# Mutating a nanobody against proteasome assembly chaperone 3

The target is proteasome assembly chaperone 3 from Candidatus Bathyarchaeota archaeon.

Target sequence: MSFLERTQEYKGVLFHLRLLTLENAVIAFFYEGEMKLGTLAVSMPMSVEESVSRSSVLLGGRYMVASRILSERLSAHYRKMSLVSFHSTHPEAEALRIYTGILNDLIQSSN

Starting nanobody, numbered sequentially along the chain: EVQLVESGGGLVKPGGSLRLSCAASGFTVRYNFLFWFRQAPGKEREFVSAILTPELILYADSVKGRFTISRDNAKNSLYLQMNSLRAEDTAVYYCVTILPRDFGVEAYWGQGTLVTVSS

Computed backbone of the complex, before any changes:
């Protein structure tokens, strides 16, 4: 079992993505410093009903929206159930922008 | 029907131990993500531990080294061994899984089991 890893520095802080692809799921950890759990969200690749979210938040906090966004994006890209852990000490929008950039770089380099 | 039934909670003194059990039905613990969460009165729900794969087991910093999560695939059950208990571990403990469904993912929660750590 091995992670794909990416790191980006922003204002002297290292932001990390570790991603594990399983046959039936993708697991991604977004964190600063040591790998740890943050806000937890899960997603499926699509929803068949407009009123039903394809994602759910298992552990909330100040990063609920960002976690859903990244989990839905991972699930759509890999076409698998996704589990996202989102950890940050920065405002939600800023952390989301940084982590989205890291994810984009990882996805594009994998093509 | 998916069910998760926690048991093993109770009153224990600081430094003591408890083992929580979670009997699962309607899905197989072997192939699914398994979590323990807890919630103390008047506080937000808190992550405790998870089994995501046989090789990827996670703990909250506050319980690392004191709690051990495990599963028994033959009994279709999840466990939490809690040692060196502290007053701040007092909470209702929940067993949780997530399952894919036709309309997205759903989280399934047990009813919870109360752990009280008190002198």
């Amino acid at each position: 079992m091995s992670f794909l890893e990416r790191t980006q520095e922003y204002k002297g802080v290292l932001f990390h993505l570790r991603l594990l692809t399983l046959e039936n799921a993708v697991i991604a950890f977004f964190y600063e410093g040591e790998m740890k759990l943050g806000t937890l969200a899960v997603s499926m690749p699509m929803s068949v009903e407009e009123s039903v979210s394809r994602s759910s938040v298992l552990l909330g906090g100040r990063y609920m929206v960002a976690s859903r966004i990244l989990s839905e994006r991972l699930s759509a890209h890999y076409r698998k159930m996704s589990l996202v852990s989102f950890h940050s000490t920065h405002p939600e929008a800023e952390a989301l922008r940084i982590y989205t950039g890291i994810l984009n770089d990882l996805i594009q380099s994998s093509n | 029907e998916v069910q998760l039934v926690e048991s093993g909670g109770g009153l224990v003194k600081p430094g003591g131990s408890l083992r929580l059990s979670c009997a699962a039905s309607g899905f197989t613990v072997r192939y699914n993500f398994l979590f323990w969460f807890r919630q103390a009165p008047g506080k937000e729900r808190e992550f405790v531990s998870a089994i995501l794969t046989p090789e990827l087991i996670l703990y909250a910093d506050s319980v690392k080294g004191r709690f051990t999560i495990s599963r028994d695939n033959a009994k279709n059950s999840l466990y939490l061994q809690m040692n060196s208990l502290r007053a701040e571990d007092t909470a209702v403990y929940y067993c949780v899984t997530i399952l894919p469904r036709d309309f997205g993912v759903e989280a399934y929660w047990g009813q919870g089991t109360l752990v009280t750590v008190s002198s």

All structures and binding effects here are computed predictions, untested by experiment.

Mutant 1. Q: The binder's D102, in CDR3, has no stable contact with the target. Is D102S predicted to outperform the starting design, our first template? A: No, it performs on par, so the template stays. Serine only grazes target R54, which suggests that the negative charge matters little here.

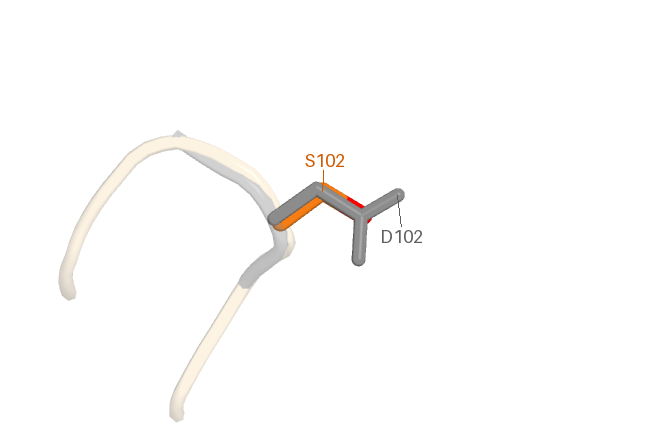
D102S, with the old side chain gray and the new one orange; target residues, blue in close-ups, are too distant to appear here. Throughout, dashed lines are the polar contacts of just the one model drawn; a bond that most other predictions lack is treated as absent in the text.

Mutant 2. Q: In CDR2, T53 rests against target L22. Does predicted binding get better or worse with T53L? A: Worse, most likely. The model finds no reliable pose, so contacts cannot explain the loss. Leucine may be too bulky for this spot.

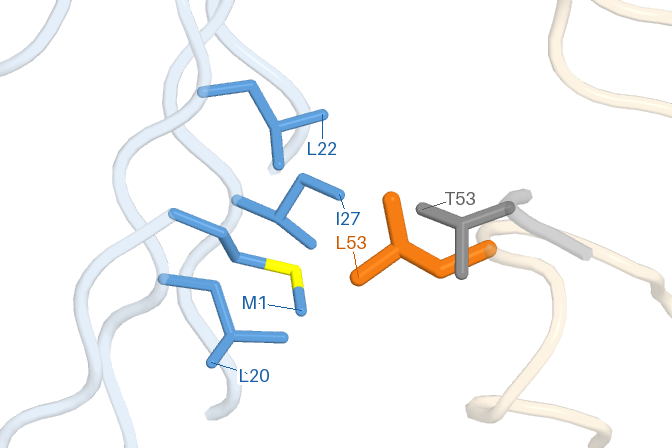
T53L with target M1, L20, L22 and I27.

Mutant 3. Q: What affinity change is expected from T53M, which puts a flexible side chain in place of that same threonine beside target L22? A: A decrease. The pose is again uncertain, but flexibility apparently does not make up for extra length.

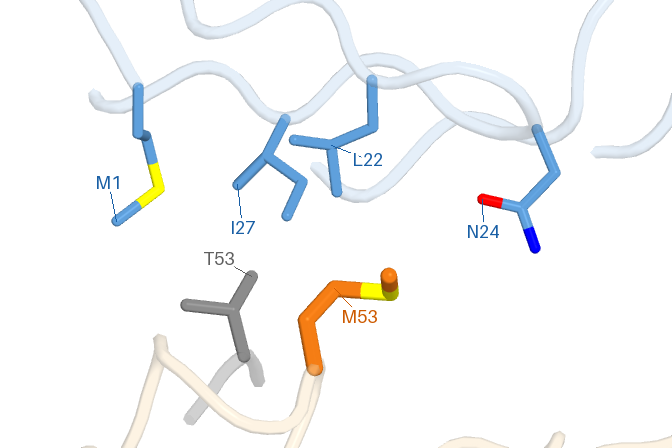
T53M with target M1, L22, N24 and I27.

Mutant 4. Q: The neighboring L52 sits against target I27 and L83. Is L52W predicted to be better, worse or a tie? A: Worse. No dependable pose emerges, though tryptophan's large ring plausibly crowds a hydrophobic patch that leucine already fits.

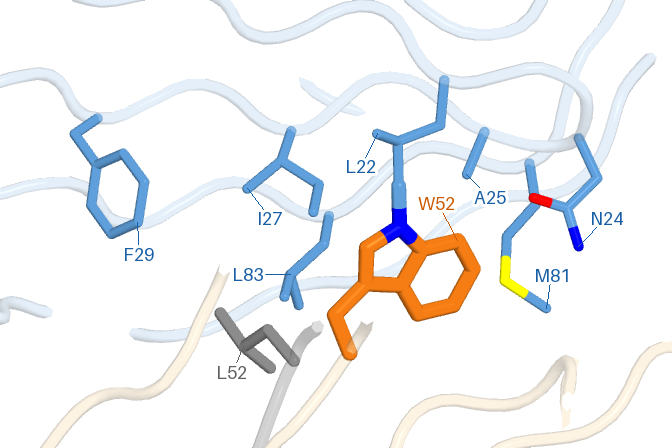
L52W with target residues including I27, F29, M81 and L83.

Mutant 5. Q: F103, in CDR3, has no steady partner on the target. Is F103Y modeled as affinity-enhancing, affinity-reducing or neutral? A: Neutral, and the template is unchanged. Tyrosine only brushes target M46, V48 and R54, so its hydroxyl seems to add little.

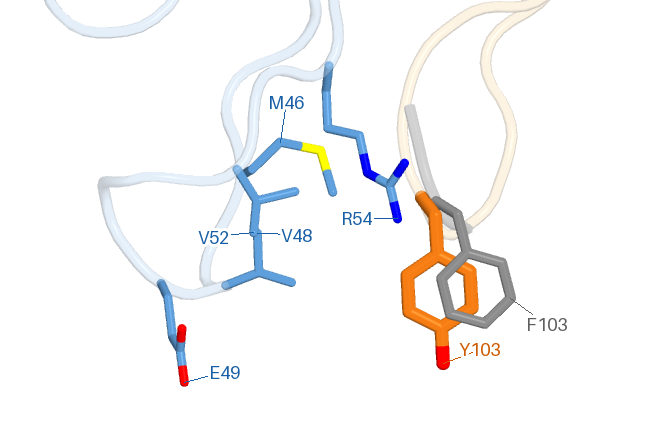
F103Y with target M46, V48, E49, V52 and R54.

Mutant 6. Q: F33, in CDR1, lies against target I27, M81 and L83, while the binder's F103 has no settled contact. Is F33Y+F103M predicted to beat the template? A: No, it underperforms. Placing a hydroxyl among hydrophobic side chains could be costly, but with paired mutations and no trustworthy pose, the cause stays open.

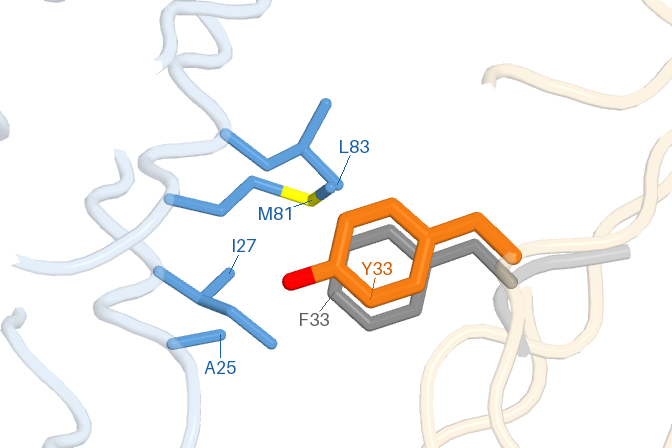
F33Y with target A25, I27, M81 and L83.

Mutant 7. Q: Y31, also in CDR1, just grazes target N24. Does modeled binding get better or worse with Y31G? A: Better, most likely, and this becomes the template. Glycine keeps the faint contact, while the binder's F103 now settles against target V52. Removing the tyrosine ring may let the loops seat differently, an indirect benefit.

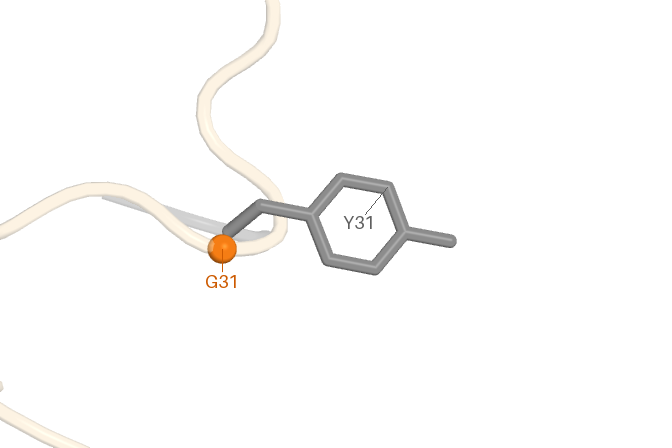
Y31G, with no target residue near enough to draw.

Mutant 8. Q: In CDR3, D102 lacks a steady contact and A107 scarcely reaches target L58. What is the expected affinity change for D102G+A107I? A: An increase, and both mutations join the template. I107 presses against target S56 and L58, G102 stays unengaged, and the binder's V105 loses target S43 and S55. Added hydrophobic contact from isoleucine is a plausible reason, although glycine's flexibility could also contribute.

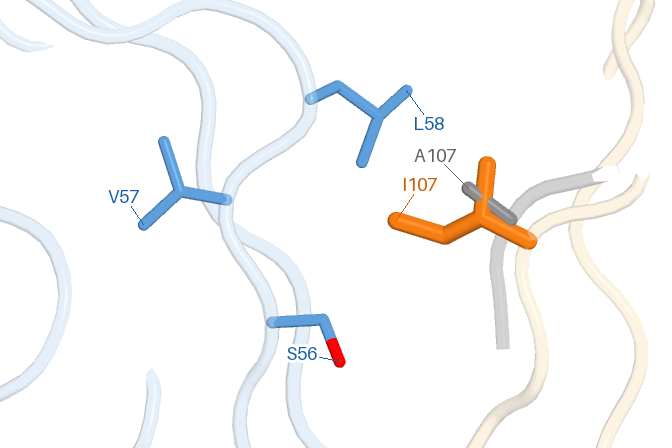
A107I with target S56, V57 and L58.

Mutant 9. Q: The binder's G104 lightly touches target M44 and R54. Does the prediction tag G104R as better, worse or a tie? A: Better, so it is carried forward. Arginine only skims target M44 and V52, and the binder's I107 loses target S56. These contacts do not explain the gain.

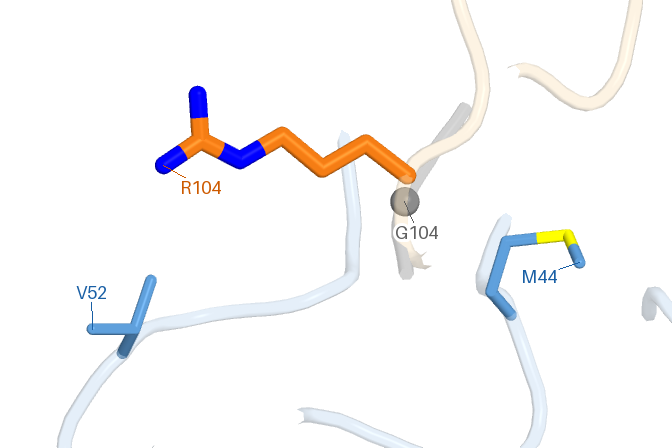
G104R with target M44 and V52.

Mutant 10. Q: The binder's V105 nestles against target V42, S43, M44 and M81, and its I107 against target L58. Is V105P+I107A predicted to enhance affinity, reduce it or leave it alone? A: To reduce it sharply. Proline trades target M81 for S55 and adds a backbone hydrogen bond to target S56. Alanine hardly reaches target L58, and the binder's own L58 loses target L37. Lost hydrophobic packing may outweigh the new bond.

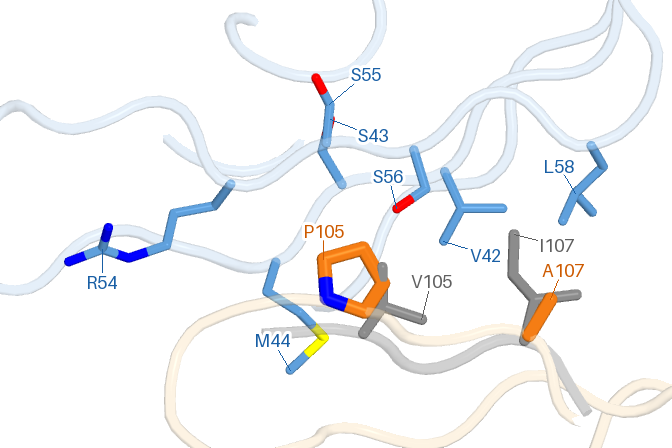
V105P+I107A with target residues including V42, M44, S56 and L58.

Mutant 11. Q: In the current template, T53 touches target M1 and L22. Is T53G expected to outperform it? A: No, it underperforms. Glycine retains only a glancing contact with target L22. Since larger residues also do worse, this position seems to favor threonine's size and shape.

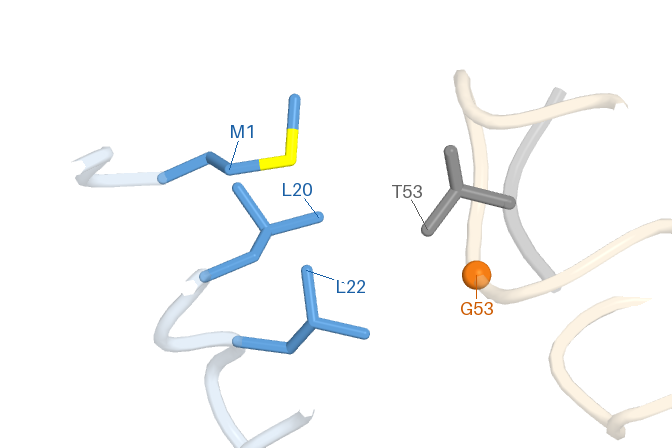
T53G with target M1, L20 and L22.

Mutant 12. Q: The binder's L58, in CDR2, leans on target F29 and L37, while its F103 currently skims target M44, S47 and R54. Does predicted binding get better or worse with L58A+F103V? A: Much worse, most likely. Alanine keeps target L37 but loses F29, and valine only brushes target M44 and P45. A new salt bridge from binder D61 to target K36 does not rescue the pair. Shrinking hydrophobic side chains probably hurts, though neither mutation is tested alone.

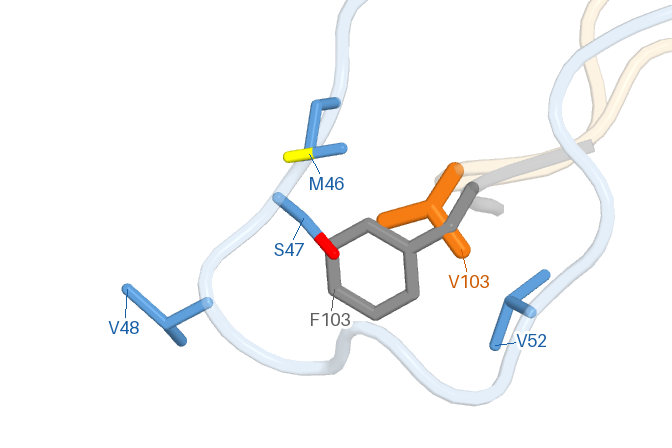
F103V with target M46, S47, V48 and V52.

Mutant 13. Q: In CDR3, I98 contacts target V42 and L58, and V105 contacts target V42, S43, M44 and M81. What affinity change is expected for I98T+V105P? A: An increase, making this the template. Threonine only grazes target V42 and M81, while proline keeps valine's partners and adds a backbone hydrogen bond to target S56. The binder's P100, R104 and I107 gain packing against target M81, R54 and S56, respectively. The pair may set the loop in a better-fitting shape. Proline also appears in mutant 10, so its value may depend on the residues around it.

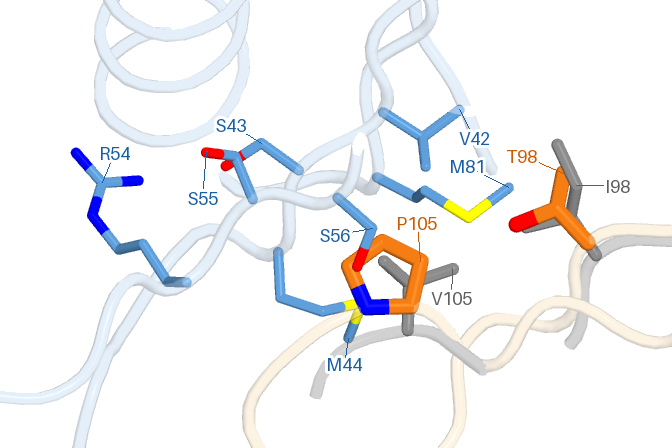
I98T+V105P with target residues including V42, M44, R54, S56 and M81.

Mutant 14. Q: The binder's F103 now rests on target V52, and its I107 on target S56 and L58. Is F103G+I107A modeled as better, worse or a tie? A: Far worse. Both new residues make only faint contacts. Others shift: binder T98 gains target L58, while binder P100 and P105 lose target M81. Both pairs containing I107A fall steeply, which points to a role for isoleucine without isolating it.

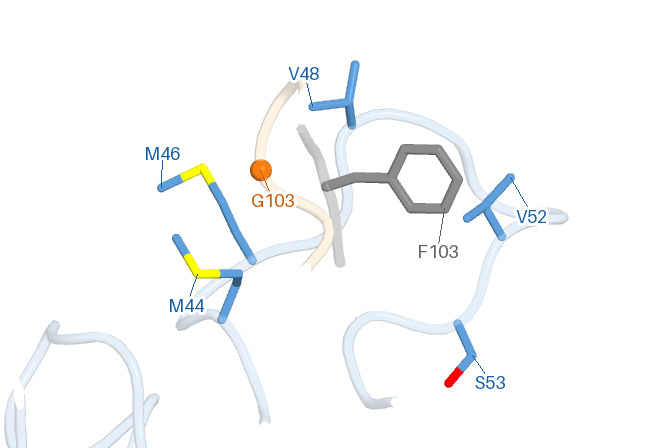
F103G with target M44, M46, V48, V52 and S53.

Mutant 15. Q: F35, in CDR1, sits against target L58. Does the prediction class F35Y as affinity-enhancing, affinity-reducing or neutral? A: Affinity-reducing. Tyrosine keeps that contact, and the binder's F33 and T98 gain packing, but its P105 loses the hydrogen bond to target S56. Accommodating a hydroxyl on this hydrophobic surface may nudge CDR3 out of position.

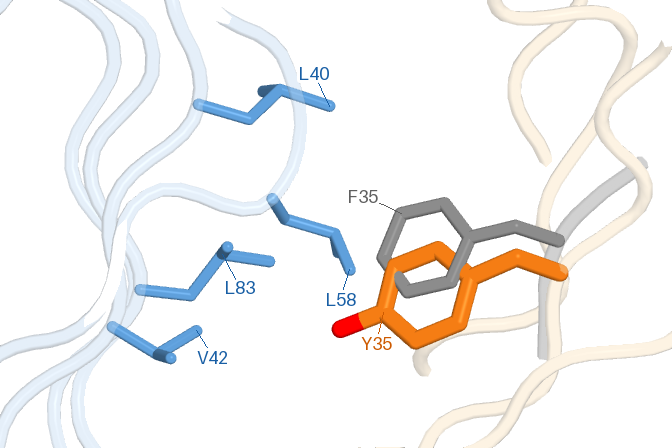
F35Y with target L40, V42, L58 and L83.

Mutant 16. Q: The binder's T53 still touches target M1 and L22. Is T53L predicted to improve on the present template? A: No, it underperforms by a wide margin. Leucine keeps target L22 but loses M1, while binder L56 and P105 lose target F29 and M81, respectively. The extra bulk may disturb how the wider interface sits.

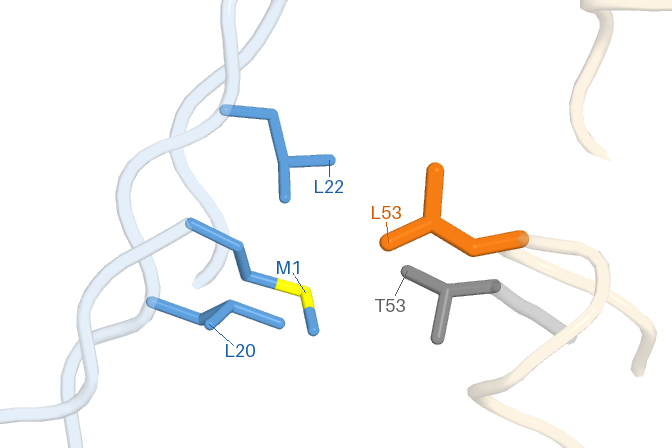
T53L with target M1, L20 and L22.

The best design is mutant 13, which carries Y31G+I98T+D102G+G104R+V105P+A107I and is predicted to bind far better than the start.

Final sequence: EVQLVESGGGLVKPGGSLRLSCAASGFTVRGNFLFWFRQAPGKEREFVSAILTPELILYADSVKGRFTISRDNAKNSLYLQMNSLRAEDTAVYYCVTTLPRGFRPEIYWGQGTLVTVSS

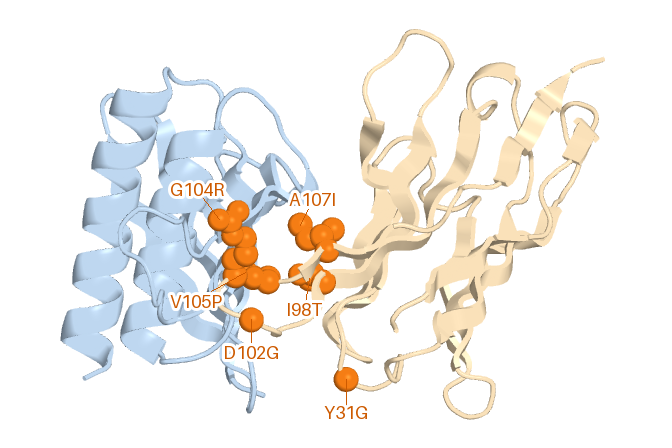
The final complex, with the target pale blue, the binder pale orange and side chains that differ from the start as orange spheres.

For this target, the predictions favor broad hydrophobic coverage of its strands. The binder's F33 and L52 cover target I27 and L83, its F35 and framework F37 meet target L58, and its L56 and L58 lie against target F29. Binder L58 and framework F47 also reach L37 on a target loop. Beside target M1 and L22, binder position 53 does best with a compact threonine.

In CDR3, the favored combination is T98 with a proline at 105, whose backbone hydrogen-bonds to target S56, and an isoleucine at 107 that reaches target L58. In the final model, binder P100 rests on target M44 and M81, binder F103 meets target V52, and binder R104 lies along target R54 while hydrogen-bonding to the backbone of target S53. In CDR1, glycine is preferred to tyrosine at 31.

The predictions argue against tryptophan at binder position 52, leucine, methionine or glycine at 53, and tyrosine at 35. Tyrosine at 33, alanine at 58 or 107, and smaller residues at 103 also look risky, although that evidence comes only from paired mutations.